A tryptophan near the amino terminus of the target, the gene 1.7 protein of Enterobacteria phage T3, offered its broad aromatic ring to a helical minibinder of 72 residues. All structures and rankings here were computed, and no affinity was measured.

The target sequence was: MLQHHWNKPDLEARFPVNSVVRYSGGGLKRILGMSGVVTGHSHTGLVKVRFGTQYAEVLPNNLIPLPKADVKTPNVEAPKTEVKSDVTHPNHYMLFDNVEAIEVIARSMTVEAFRGYCLGNILKYRLRAGKKSELATMDKDLKKAAFYQELFDKHRGLCYDAS

The starting binder was: MSIALQLAMIKEEHQDDPEGAIKEIGKLAKKTGDKNIKQLYKNSKKLKKAGHLDAVDQLISYNIFYQKKKEQ

The predicted pose of the binder on its target:
Amino acid sequence: MLQHHWNKPDLEARFPVNSVVRYSGGGLKRILGMSGVVTGHSHTGLVKVRFGTQYAEVLPNNLIPLPKADVKTPNVEAPKTEVKSDVTHPNHYMLFDNVEAIEVIARSMTVEAFRGYCLGNILKYRLRAGKKSELATMDKDLKKAAFYQELFDKHRGLCYDAS
Amino acid sequence: MSIALQLAMIKEEHQDDPEGAIKEIGKLAKKTGDKNIKQLYKNSKKLKKAGHLDAVDQLISYNIFYQKKKEQ
């Protein structure tokens, strides 16, 4: 049951962005029984959902697809967008500005997992940079890709199987 | 039930509760004996001690990704 609902290729088909869902049976109490709108899909296989003013990443087995007639079209917001520019709790973990956090991340992974994480981010930002129409935005993404390249080289020795 | 799924359940339930997430990671490490989860537990506690509880959720996410790749 959980296994076949976990499958990444099926996730986009079953829970398309902007589809309406209800959270039922899961352990996240603040949204239990609420209806929301799918805003995306995590690389971890969780579904990103906006429940009114709240945001959550939830297991697909805890979502029930609803006909769109049951819910007014809520304003779909990307709450992480506002976090990206905040100075107090910046999106360091999304943008890798926090060197201390990245050392903890590396120590929590094998070399192979950390390589995949870094390579995935390099490709993401290089592909994003190729799609940008603004030079400054493109330069920022290329700098992020270069930083992830350096990140792997610098911290691979911290991984717990790096001997 | 796979380790990746068990981590995802912890993430879902505790995404606003990093201290609770750390406790559940510790239980999972003891139950499975998995080296990766033991290290995740140790590092989550270091994040707490350093005042970076807000990073625990992202750390769990990276470990879910690894565990899913390992299970392929």

In the starting model, binder L5 and A8 on helix 1 and K68 on helix 4 lay against that tryptophan, W6. Binder K11 formed a salt bridge with target E57, E12 hydrogen-bonded to target Y23, N62 and the L59 backbone, and D16 paired with target R30. Each candidate was compared with the parent, meaning the best design up to that point.

The first candidate carried K69M in helix 4 and ranked about level with the parent. The lysine had no stable partner, and the methionine only grazed target L123 and L127, with the binder in a different pose. So light a touch probably buried little nonpolar surface. The starting design remained the parent.

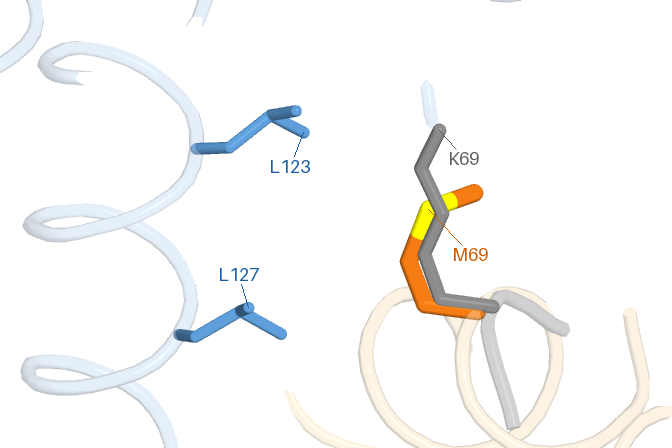
K69M is shown with target L123 and L127, the parent overlaid on the new pose, with the old side chain gray, the new one orange and target residues blue. In every panel, a dashed line is a polar contact in that particular model; some don't hold up in repeat predictions, and the text doesn't count them.

Combining E12W in helix 1 with K35M in helix 3 gave a candidate that ranked far lower, and the binder could no longer be placed with confidence. K35 had made no lasting contact, whereas E12 had supplied a hydrogen-bond network while resting against target Y23, V58 and L59. A bulky indole cannot accept hydrogen bonds as a carboxylate does, so E12W was the likelier cause, although neither change was tested alone.

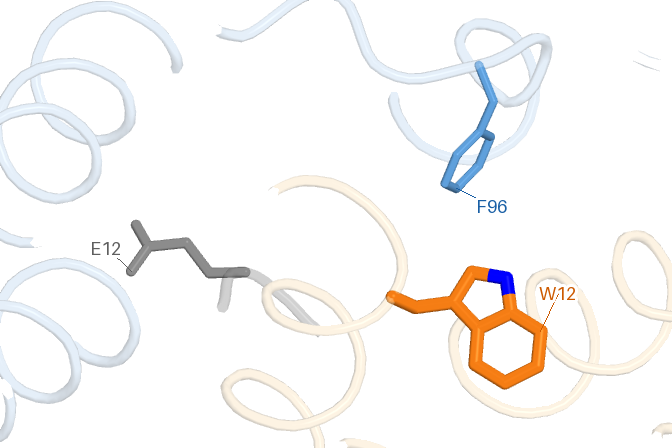
E12W is shown with target F96, the parent overlaid on the new pose.

With Q58K in helix 4, the design ranked higher. Neither glutamine nor lysine held a steady contact with the target, so the contacts did not explain the gain. The pose shifted, and the added positive charge may have acted at longer range or within the binder. Q58K was carried forward.

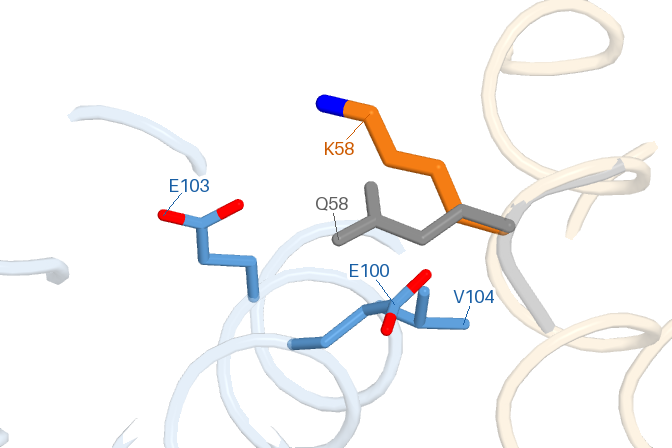
Q58K is shown with target E100, E103 and V104, the parent overlaid on the new pose.

Q15Y, in the loop after helix 1, was paired with K68H in helix 4, and the candidate ranked far lower. No reliable pose emerged. In the parent, Q15 had lain against target L28 and A56 and hydrogen-bonded to the E57 backbone, while K68 had touched target W6 and T44 and bonded to the backbones of W6 and H43. Rigid rings may have been unable to reach the backbone as these flexible side chains did, but the two effects could not be separated.

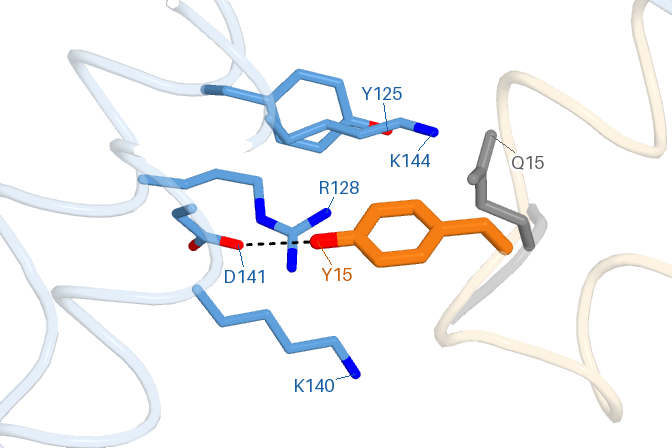
Q15Y is shown with target Y125, R128, K140, D141 and K144, the parent overlaid on the new pose.

A55N in helix 4 left the ranking essentially unchanged. The alanine had brushed target V104, and in a shifted pose the asparagine rested on F96. Binder N43 gained hydrogen bonds to target N98 and E100, but A8 and K68 lost their packing against target W6, as did M9 against L59. These gains and losses may have cancelled, and the parent was retained.

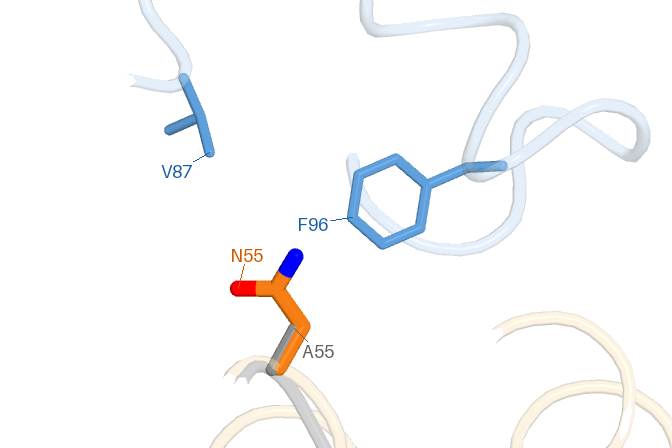
A55N is shown with target V87 and F96, the parent overlaid on the new pose.

A candidate bearing D16E in the loop after helix 1 and A50Q in helix 3 ranked lower. Aspartate had both packed against target R30 and formed a salt bridge with it. Glutamate kept only the bridge, and neighbouring binder Q15 came away from target L28. Position 50, previously without a partner, now skimmed target R107, and binder S2 gained hydrogen bonds to target Q3. The longer acid may have loosened the loop's fit, though this pair alone could not establish that.

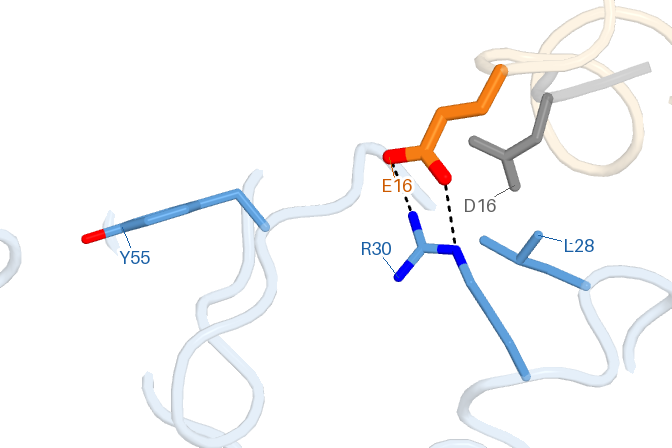
D16E is shown with target L28, R30 and Y55.

When Q15N in the same loop accompanied N43L in helix 3, the design ranked far lower. The shorter amide preserved the contacts with target L28, A56 and E57, and its backbone gained a hydrogen bond to R30. Binder N43 had lacked a steady partner in the parent, whereas the leucine met target I105. In the shifted pose, binder Q39 also reached I105, and H52 and A55 reached target Y160. These contacts did not account for the drop, and either change could have been responsible.

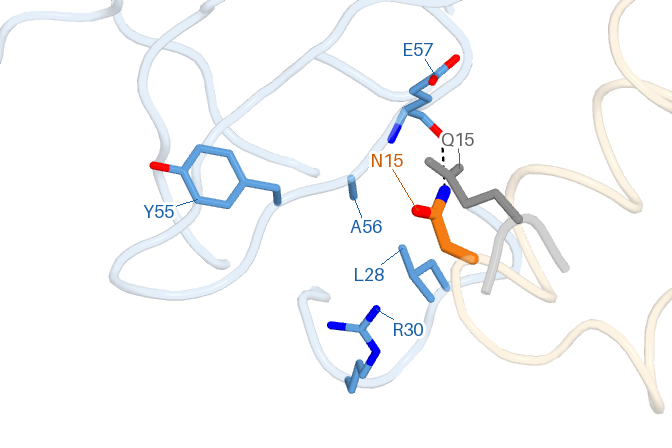
Q15N is shown with target L28, R30, Y55, A56 and E57.

A55N together with K70L, both in helix 4, ranked slightly higher. As the pose shifted, position 55 exchanged a glancing contact with target V104 for one with R107, and position 70 had no consistent contact as either lysine or leucine. A55N alone had been neutral on this parent, which pointed to K70L or the combination, but the contacts offered no clear reason. Both changes entered the parent.

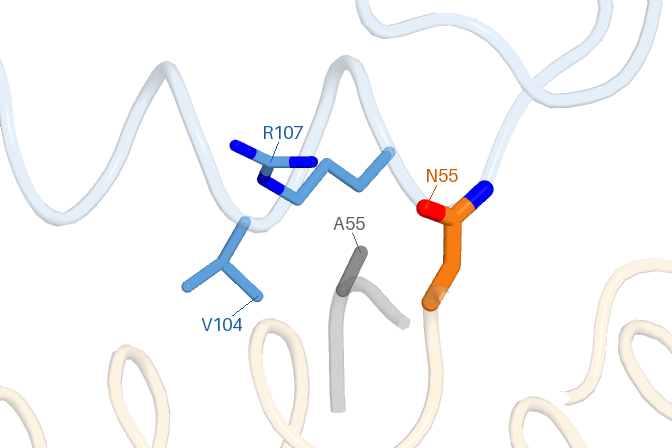
A55N is shown with target V104 and R107.

The helix 1 changes M9G and E13D produced a candidate that ranked lower. Methionine had rested against target L59, which glycine scarcely reached. Aspartate maintained the glutamate's contact with target G27 and added a hydrogen bond to its backbone. The pose also moved: binder L5 left target L2 and met H5, A4 met L2, and N55 bonded to target Y160. Glycine removes nonpolar surface and tends to destabilize helices, making M9G a plausible cause, although E13D could not be excluded.

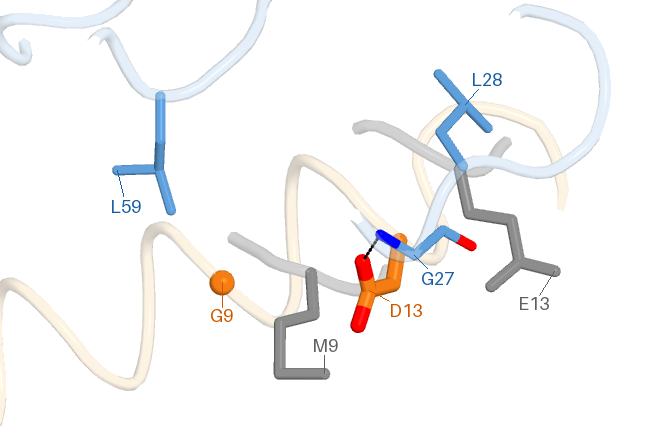
M9G and E13D are shown with target G27, L28 and L59.

Introduced by itself, D16E ranked lower than the parent. Once more the salt bridge to target R30 survived, while the packing against R30 and that of binder Q15 against target L28 disappeared. Binder K68 also lost its hydrogen bond to the target T44 backbone, and new bonds from Q39 to target Y160 and from N43 to the target S108 backbone evidently did not compensate. Since the charge was conserved, the result suggested that one extra methylene was enough to disturb the loop's close fit.

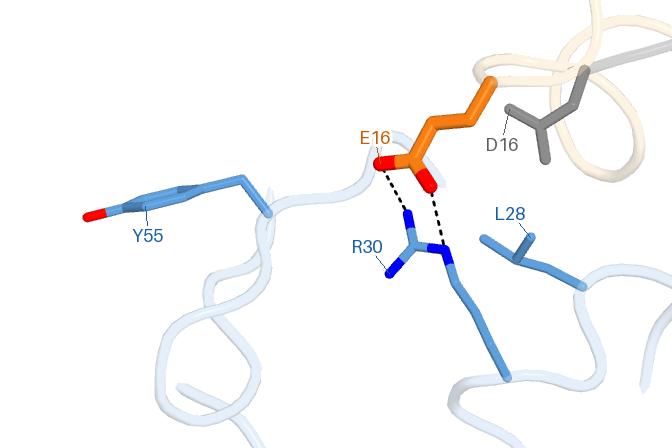
D16E is drawn alongside target L28, R30 and Y55.

K69M in helix 4, made on the current parent, ranked about the same. Here the lysine had formed a salt bridge with target D97, and the methionine instead settled among target C118, L119, I122, Q149 and F152. Binder N36 gained hydrogen bonds to target R126, but L5 lost its packing with target L2, K11 its packing with E57, and K68 its bond to the T44 backbone. The largely nonpolar patch suited methionine, yet reaching it appeared to cost as much as it returned. The change was not kept.

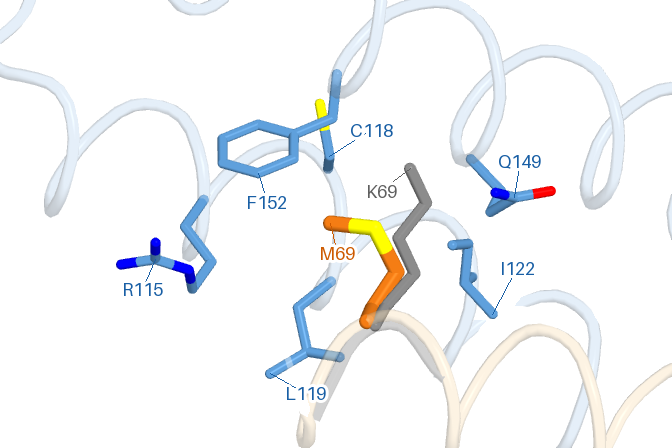
K69M is shown with target R115, C118, L119, I122, Q149 and F152, the parent overlaid on the new pose.

The candidate with F65I in helix 4 ranked slightly higher. Phenylalanine had contacted target H43, whereas isoleucine, after a shift in pose, lay against both H43 and T44. The smaller, branched side chain may have fitted this target loop more closely than the flat ring. This candidate became the parent.

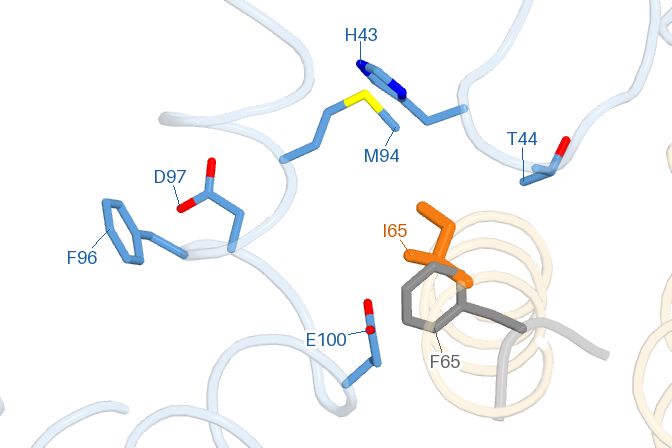
F65I is shown with target H43, T44, M94, F96, D97 and E100.

H52K, in the loop before helix 4, and Y62L, within that helix, together made no appreciable difference to the ranking. Position 52 had no regular partner before or after. The tyrosine had none in this parent either, while the leucine reached target V99 and H155. In the shifted pose binder S2 bonded to target Q3 and L5 met target M1. The contacts left unexplained why these additions brought no gain, and neither change was adopted.

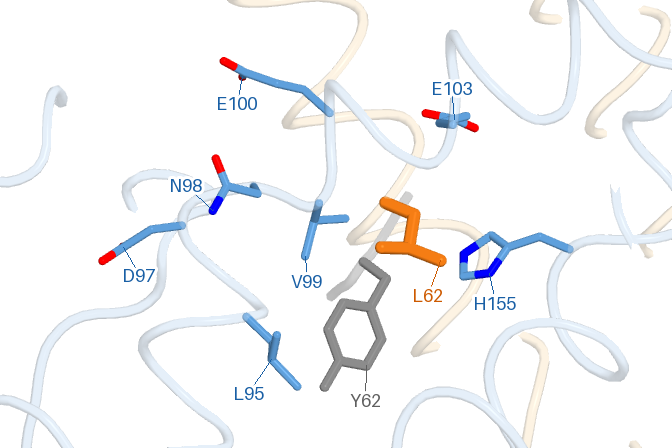
Y62L is shown with target L95, D97, N98, V99, E100, E103 and H155.

Q39K in helix 3 ranked roughly alongside the parent. The glutamine had made no persistent contact, and the lysine sat near the like charge of target R107. Meanwhile the pose shifted so that binder N43 met target V104, and K46 touched target L95 and formed a salt bridge with E100. Any repulsion may have been offset by these contacts. The parent was retained.

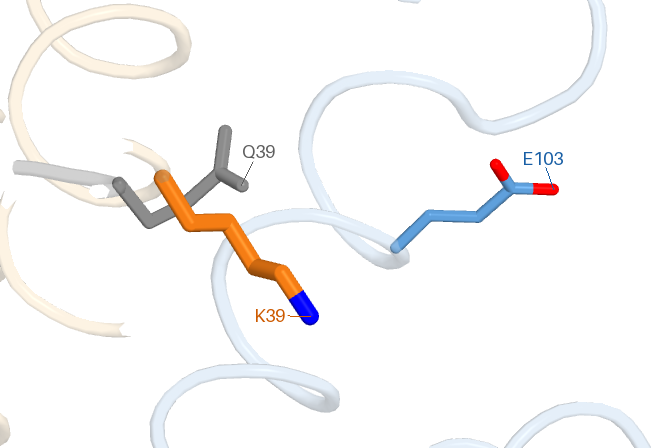
Q39K is shown with target E103.

The best design overall carried A55N, Q58K, F65I and K70L, all in helix 4. It ranked far higher than the start, and its interface was predicted with confidence.

Its sequence was: MSIALQLAMIKEEHQDDPEGAIKEIGKLAKKTGDKNIKQLYKNSKKLKKAGHLDNVDKLISYNIIYQKKLEQ

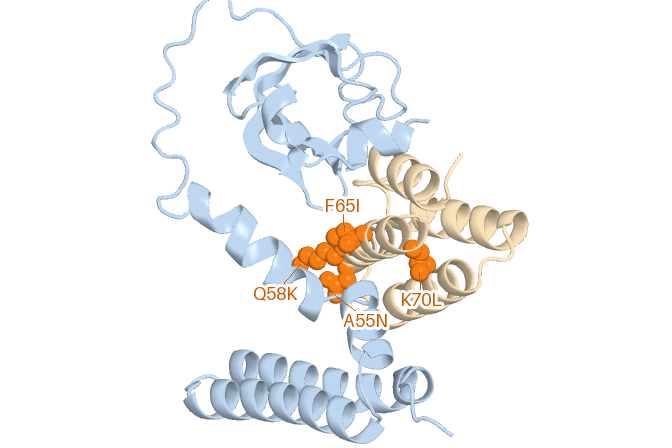
The whole final complex is shown with the target pale blue, the binder pale orange and the side chains that differ from the start as orange spheres.

Against this target, the predictions favored an interface built on binder helix 1 and the following loop. Small nonpolar residues at positions 4 and 8 lay against target W6, while larger ones at 5 and 9 covered target L59, with L5 also reaching L2. The polar contacts came from a lysine at 11 for target E57, a glutamate at 12 for Y23, N62 and the L59 backbone, a glutamine at 15 for the E57 backbone, and a short aspartate at 16 for R30. On helix 4, the best model placed isoleucines at 64 and 65 against the surface formed by target W6, H43 and T44, a tyrosine at 66 against V104 and R107, and a lysine at 68 across W6 to the T44 backbone. Lysine at 58 was also favored, without a direct contact to explain it.

The predictions disfavored lengthening the acid at binder position 16. They also disfavored candidates with glycine at 9, tryptophan at 12, tyrosine or asparagine at 15, or histidine at 68, although each of these was seen only alongside another change. New contacts at the periphery generally brought no predicted benefit, particularly when the fit around target W6, L28, R30, T44 or L59 loosened in exchange.